The target was a type III toxin-antitoxin system toxin of the ToxN/AbiQ family, from Clostridia.

Target sequence: MKIAFYNVDLDYIDYLKKFESAHRGFTRVPNVQYRSGNNKFFYGTVLNIQRIDYFVPISSKQHNREDDIQIKPKNDKYCKEYATLRFVYMLPIPHQCITMLNISEISNNIQKERVRKEFAYCWKFKT

Starting minibinder sequence: MSLAEELREIIELAAAFFSKNHPKVKRFARIAEELIKKFDKGSPDEVLFEAITSFARIMSRAGDDDGVDDEEYKRIRRKYKRFLRRLIQ

This is the structural model for those sequences.
Amino acid sequence: MKIAFYNVDLDYIDYLKKFESAHRGFTRVPNVQYRSGNNKFFYGTVLNIQRIDYFVPISSKQHNREDDIQIKPKNDKYCKEYATLRFVYMLPIPHQCITMLNISEISNNIQKERVRKEFAYCWKFKT
Amino acid sequence: MSLAEELREIIELAAAFFSKNHPKVKRFARIAEELIKKFDKGSPDEVLFEAITSFARIMSRAGDDDGVDDEEYKRIRRKYKRFLRRLIQ
């Protein structure tokens, strides 16, 4: 129930994709790995229902649909770069498949500062 | 008001809106009504995940329709955004 950024077990995501595809013939489980090999983070927990926690993927792409919440940490009106919480892709994730992101341990300093600012922006949602 | 009750009310507003409008969005009225029935027949909490993700899809698709600029649609969208903001607090 702690609001934070999380890493998700890729094997779990693959399981969900295969399970959904087998039952529907397609999947709505998002791709969570960028071309660089880095993973998307998840925001949550946003719901807890009968001891199941739900998480929303953070996309580095800009989206502004009705189910999207923008993360705009840069205070520059000319900057169009922002990240997006995409509720349409909200997923239940077991605790053994989720790990809280430790921002201080991100090795790339540019990514670390970007993520720190994004999380600080998301912390403002509490007010 | 519980999260389930709040979402159910928003879906009811959307169902009424979709029913009154362009034939392309009328199928979204049926989907919204099926979600409402599930709230009435089952445990509201058990339906909440399905309702959020399914409603997100029909709202997004309806937003691509010519009816997007309608003031009633915009009001429903604001209610839904407010609901989502409760979840991320």
């Amino acid at each position: 129930m702690k609001i934070a950024f999380y890493n998700v077990d890729l094997d779990y995501i693959d399981y969900l994709k295969k399970f959904e595809s087998a039952h529907r013939g397609f999947t709505r489980v998002p791709n969570v790995q960028y071309r660089s090999g880095n993973n998307k983070f998840f925001y949550g927990t946003v719901l807890n229902i009968q001891r199941i926690d739900y998480f929303v993927p953070i996309s580095s792409k800009q989206h502004n649909r009705e189910d999207d919440i923008q993360i705009k940490p840069k205070n520059d009106k000319y900057c169009k770069e922002y990240a997006t919480l995409r509720f349409v892709y909200m997923l239940p994730i077991p605790h053994q498949c989720i790990t809280m992101l430790n921002i201080s341990e991100i090795s790339n300093n540019i990514q670390k500062e970007r993520v720190r600012k994004e999380f600080a922006y998301c912390w403002k949602f509490k007010t | 008001m519980s999260l389930a009750e709040e979402l159910r009310e928003i879906i009811e507003l959307a169902a009424a809106f979709f029913s009154k409008n362009h034939p392309k969005v009328k199928r979204f009225a049926r989907i919204a009504e099926e979600l409402i029935k599930k709230f009435d027949k089952g445990s509201p909490d058990e339906v909440l995940f399905e309702a959020i993700t399914s409603f997100a899809r029909i709202m997004s698709r309806a937003g691509d329709d010519d009816g997007v600029d309608d003031e009633e649609y915009k009001r429903i969208r604001r209610k839904y955004k407010r609901f989502l903001r409760r979840l991320i607090q």

All structures here are computer models of the target with its binder, and every outcome is a prediction drawn from them rather than a measurement.

The first mutant, Y73T/Y80W, sent computed binding sharply down. In the binder's fourth helix, Y73 had hydrogen-bonded to target loop residue E66, while Y80 lay against target E66 and D67. Threonine was probably too short to keep that bond, and tryptophan may have crowded the loop, but the mutant could not be placed reliably.

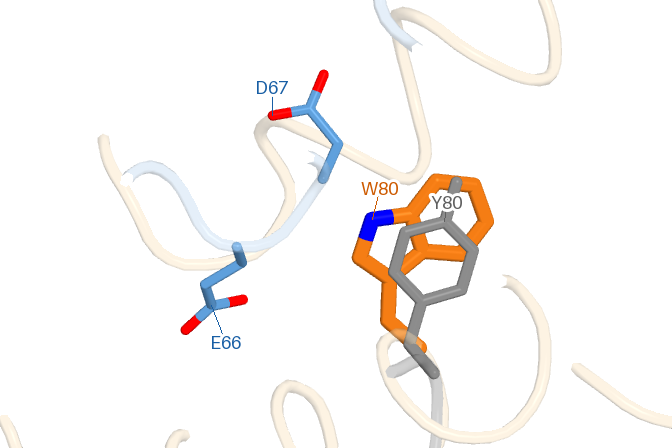
Y80W beside target E66 and D67, with the old side chain gray, the new one orange and target residues blue, as in all close-ups. Each close-up shows one of several predicted models, with close polar atoms joined by dashes; the text follows the consensus of the predictions, so the two can differ.

With L3Y/L48G/A56Y, computed binding fell steeply and no dependable complex emerged. Binder L3 had only grazed target L47. In the third helix, L48 had rested on target I49, and A56 on target D67 and V88. Glycine removes a greasy side chain and loosens helices, while tyrosine may not have fitted the alanine's space.

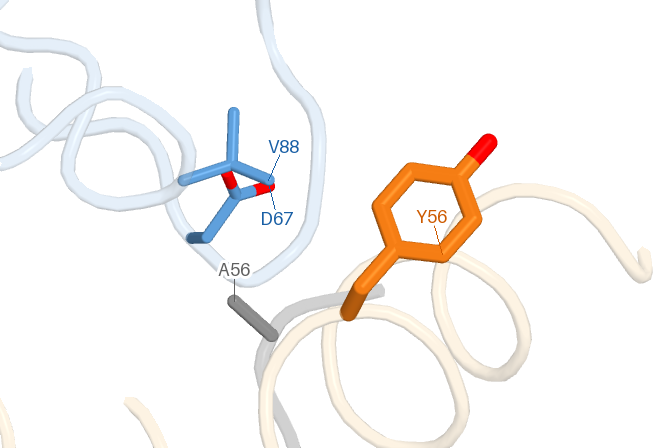
A56Y, overlaid on the parent's pose, near target D67 and V88.

L84G/L87W also lowered computed binding greatly, leaving the binder's position uncertain. Both fourth-helix leucines had touched target F87, with L84 also reaching target D67 and I69, and L87 reaching target L47. Hollowing out one position and enlarging the other plausibly spoiled the fit to this largely hydrophobic patch.

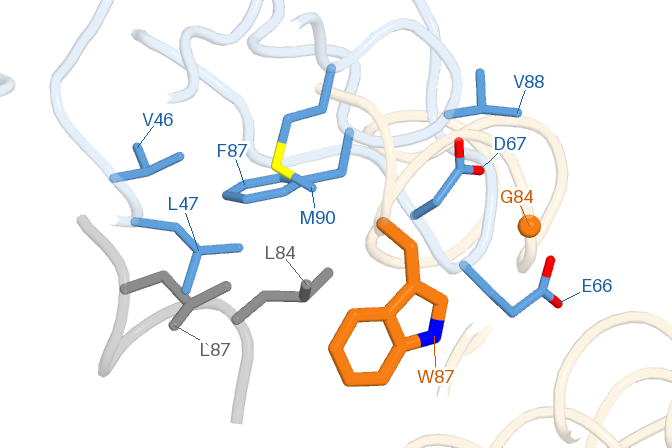
L84G/L87W, overlaid on the parent's pose, around target L47, D67 and F87.

Computed binding dropped far for F49R/L87M, again without a trustworthy placement. Binder F49, in the third helix, had covered target Y54, M90 and P92, a mostly nonpolar surface unlikely to welcome arginine's charge. Methionine kept binder position 87 hydrophobic but made it more flexible, and its share of the loss was unknown.

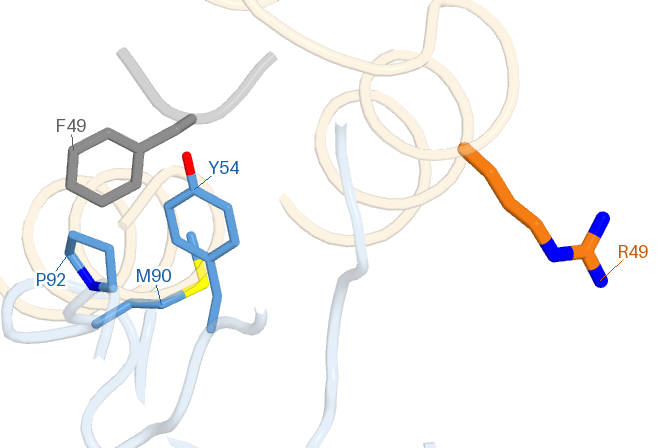
F49R, overlaid on the parent's pose, by target Y54, M90 and P92.

V25F/R57K raised computed binding and became the parent sequence. Binder position 25, in the second helix, made no lasting target contact with either side chain. In the third helix, R57 had touched target V88 and sat close to the like-charged target R28. Lysine gave up V88 but stayed against R28, so the unfavorable charge pairing remained. The contacts did not explain the gain.

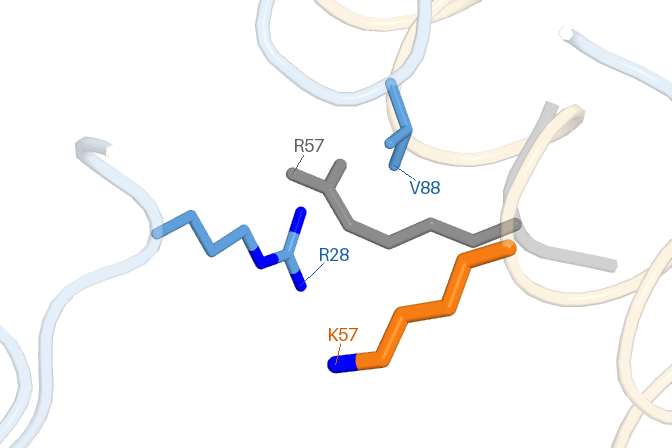
R57K next to target R28 and V88.

For F49M/L87F/Q89E, computed binding went down a long way. Binder M49 kept target Y54 and M90 but lost P92. The phenylalanine at binder position 87 still met target F87 but traded target L47 for V46, and the terminal E89 lost the glutamine's faint contacts. Binder I88 gained target I69 but came off F87 and F125, and binder Y80 left target D67. The bulkier ring may have unseated the end of the fourth helix.

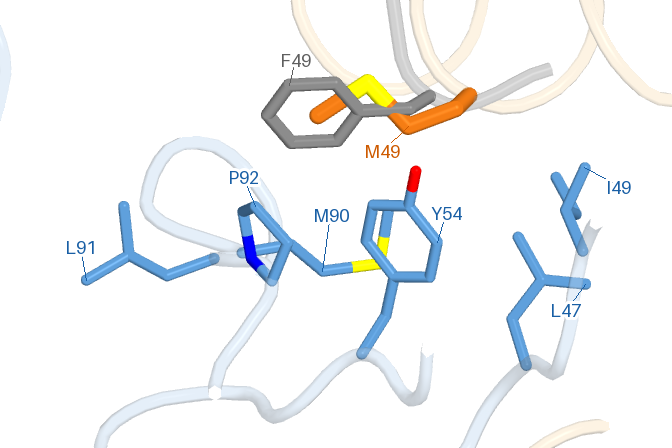
F49M among target Y54, M90 and P92.

D45E/E50D/Y73F brought a large fall in computed binding. The acidic swaps in the third helix changed little locally: position 45 still brushed target I49, and position 50 had no persistent contact. Binder F73, lacking tyrosine's hydroxyl, lost its hydrogen bond and its packing with target E66. Binder Y80 and K81 also stopped packing on E66, and K81 lost its bond to the target R65 backbone. A looser hold on this loop seemed to outweigh new third-helix contacts with target R28, L47 and M90.

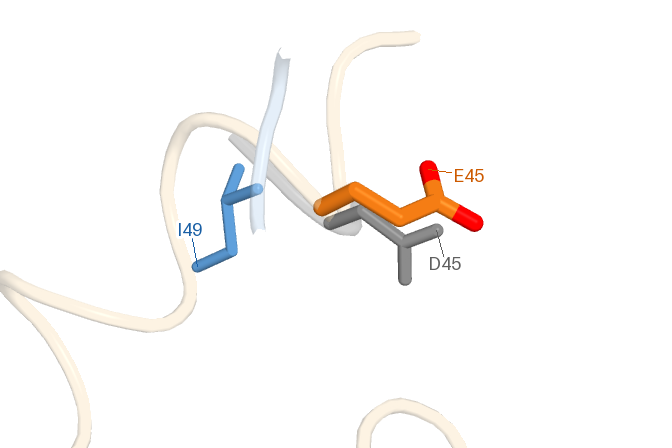
D45E near target I49.

Computed binding went up with F49P/I88L, and both swaps entered the parent sequence. Binder P49 kept target Y54, gave up M90 and P92, and took over target I49 from binder L48, while binder T53 now met M90. Proline is often tolerated near the start of a helix, as this one was. Binder L88 retained the backbone hydrogen bond to target Y43 and the packing on Y43, L85, F87 and F125, and added I69. Leucine's shape may have suited that hydrophobic pocket better, though neither swap was tested alone.

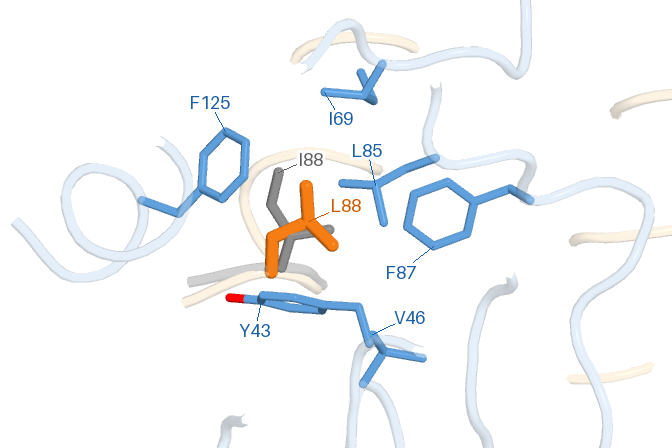
I88L among target Y43, I69, L85, F87 and F125.

D45H/E46L/T53V cut computed binding heavily and gave no convincing arrangement of the complex. Binder D45 had been marginal to the interface, but E46 had hydrogen-bonded to target Q50 and T53 had leaned on target M90. Leucine's side chain could not form that bond, although the changes in charge and the loss of threonine's hydroxyl may also have mattered.

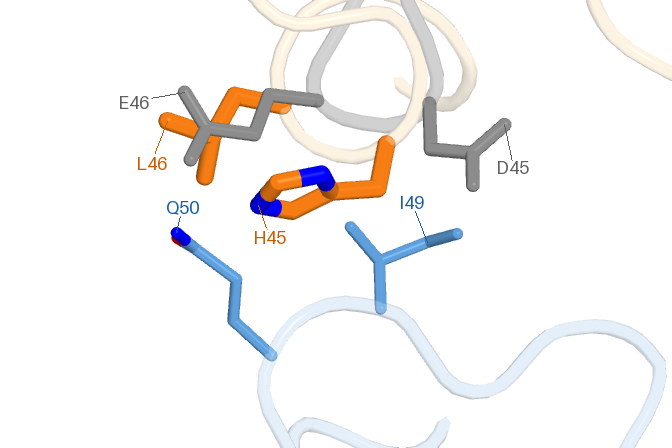
D45H/E46L, overlaid on the parent's pose, beside target I49 and Q50.

A steep decline in computed binding followed P49W/Y80N/R85V, whose placement was unreliable. Tryptophan added much bulk where binder P49 had met target I49 and Y54. Asparagine and valine shortened the side chains that had reached target E66 and I69, respectively, and both tend to weaken helices.

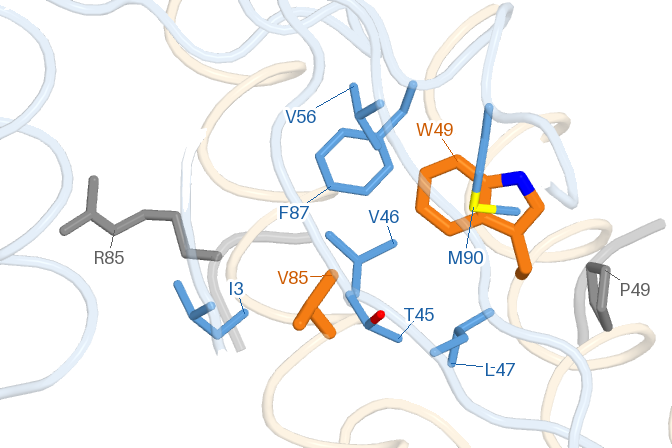
P49W/R85V, overlaid on the parent's pose, with target V46, L47, F87 and M90.

M59K/L84W took computed binding far down and left the binding mode unresolved. Binder M59, in the third helix, had lain against target E66, so lysine offered a complementary charge, but no benefit showed. Tryptophan may have been too large for the space binder L84 filled among target D67, I69 and F87.

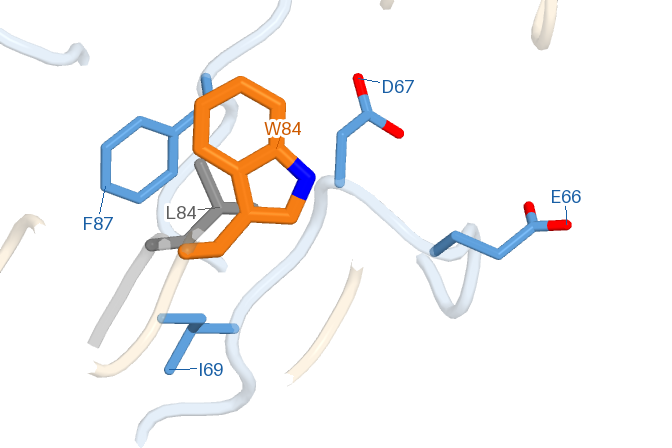
L84W among target E66, D67, I69 and F87.

With E46W/L88Y, computed binding went down drastically, and the model found no secure fit. Tryptophan displaced binder E46, the hydrogen-bond partner of target Q50. Tyrosine brought a ring and a polar hydroxyl to the pocket that binder L88 had occupied between target Y43, I69, L85, F87 and F125, which may have overfilled it.

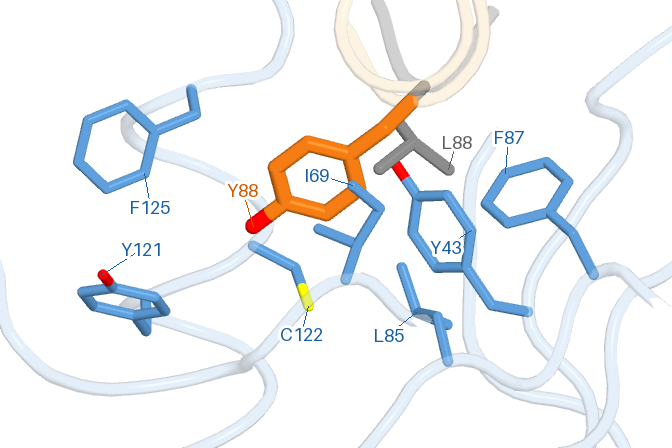
L88Y with target Y43, I69, L85, F87 and F125.

D45E/E46N left computed binding about level, and the parent sequence was kept. Binder E45 still skimmed target I49. Binder N46 touched target Q50 without the hydrogen bond, while binder R77 gained a bond to the target N64 backbone. The Q50 bond therefore looked dispensable or replaceable, and D45E looked an unlikely cause of the earlier D45E/E50D/Y73F loss.

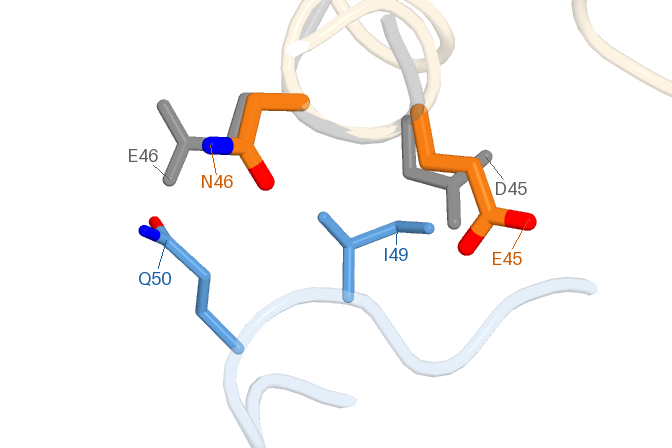
D45E/E46N beside target I49 and Q50.

Computed binding sank markedly for Y73F/L87N, which could not be positioned with confidence. The mutant removed the binder hydroxyl that had bonded to target E66, and put a polar amide where leucine had met target L47 and F87. Either change could have been costly.

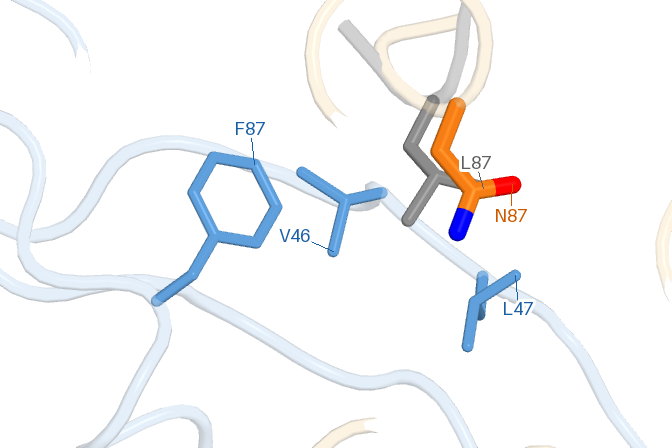
L87N near target V46, L47 and F87.

A56L/R85Y lowered computed binding, though less severely. Binder L56 kept target D67 and exchanged V88 for F87, while binder Y85 kept target I69 and added F125. However, binder M59 left target E66, and K81 lost its bond to the target R65 backbone. The larger side chain at 56 may have nudged that loop away.

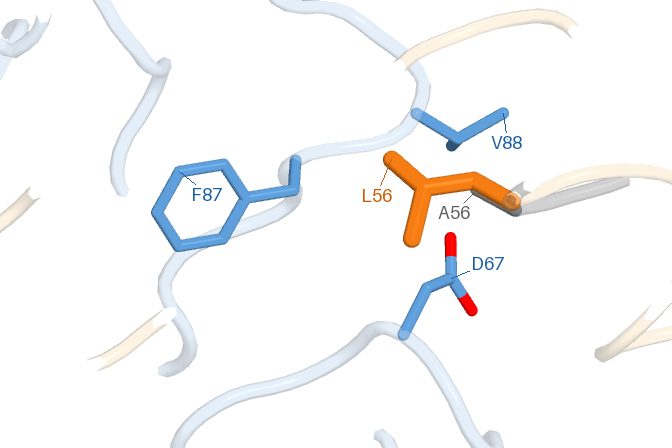
A56L against target D67, F87 and V88.

F28Y/Y80F/L87I moved computed binding up and became the parent sequence. Binder position 28, in the second helix, stayed clear of the target. Binder F80 touched target D67 as well as E66, and the branched I87 added target V46 to L47 and F87. New hydrogen bonds joined binder S60 to target E66, binder R77 to the target N64 backbone, and the binder Q89 backbone to target K126. Those from binder K81 to the target E66 backbone and from the binder L88 backbone to target Y43 were lost. Fuller packing with little change in size may have helped, but no single swap could be credited.

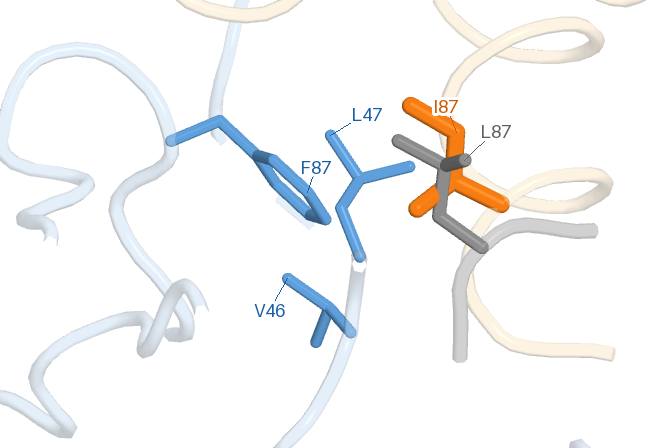
L87I against target V46, L47 and F87.

S60Y/F80R/L88F drove computed binding far down, with no credible complex. Binder S60, in the third helix, had bonded to target E66 and, through a backbone hydrogen bond, to R65, so tyrosine may have crowded that loop. Arginine replaced the ring lying on target E66 and D67, and phenylalanine enlarged the residue in the pocket by target Y43 and F125.

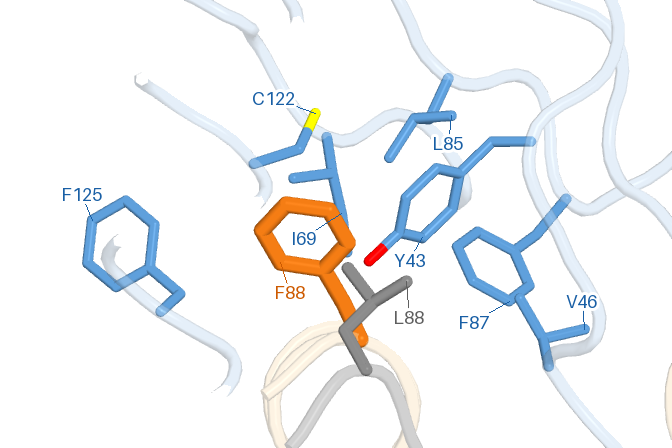
L88F among target Y43, I69, L85, F87 and F125.

The best design overall was the F28Y/Y80F/L87I mutant, carrying V25F/F28Y/F49P/R57K/Y80F/L87I/I88L relative to the start. Its computed binding was far higher than the starting design's, and its interface was modeled with confidence.

Final sequence: MSLAEELREIIELAAAFFSKNHPKFKRYARIAEELIKKFDKGSPDEVLPEAITSFAKIMSRAGDDDGVDDEEYKRIRRKFKRFLRRILQ

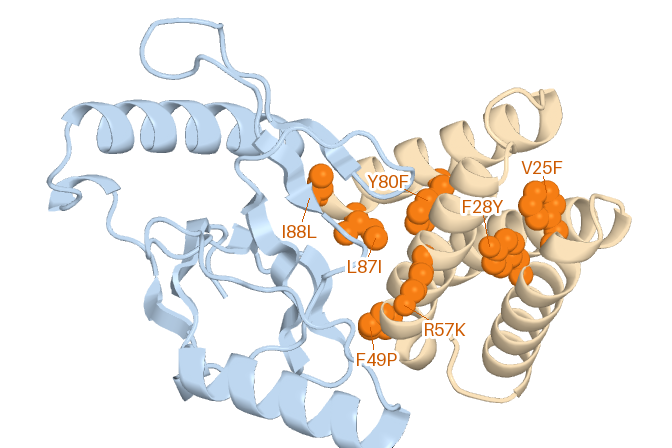
The final complex, with the target pale blue, the binder pale orange and side chains that differ from the start as orange spheres.

The predictions favored a binder that held two parts of this target with its third and fourth helices. The hydrophobic surface of target Y43, V46, L47, I69, L85, F87 and F125 suited medium-sized aliphatic side chains: binder L84, I87 and L88. Target residues N64 to D68 suited polar partners, namely binder S60, Y73 and R77 for E66, D64 for a salt bridge with R65, and K81 for the backbone. Binder M59, a phenyl ring at 80 and a small residue at 56 packed alongside. Binder P49, I52 and T53 covered target I49, Y54 and M90, while position 46 accepted glutamate or asparagine against target Q50.

The predictions disfavored mutants with aromatic rings at binder 84, 87 or 88, glycine at 48 or 84, a polar residue at 87, more bulk at 56 or 60, or no tyrosine at 73. Every mutant combined several swaps, so these preferences for individual positions remained inferences.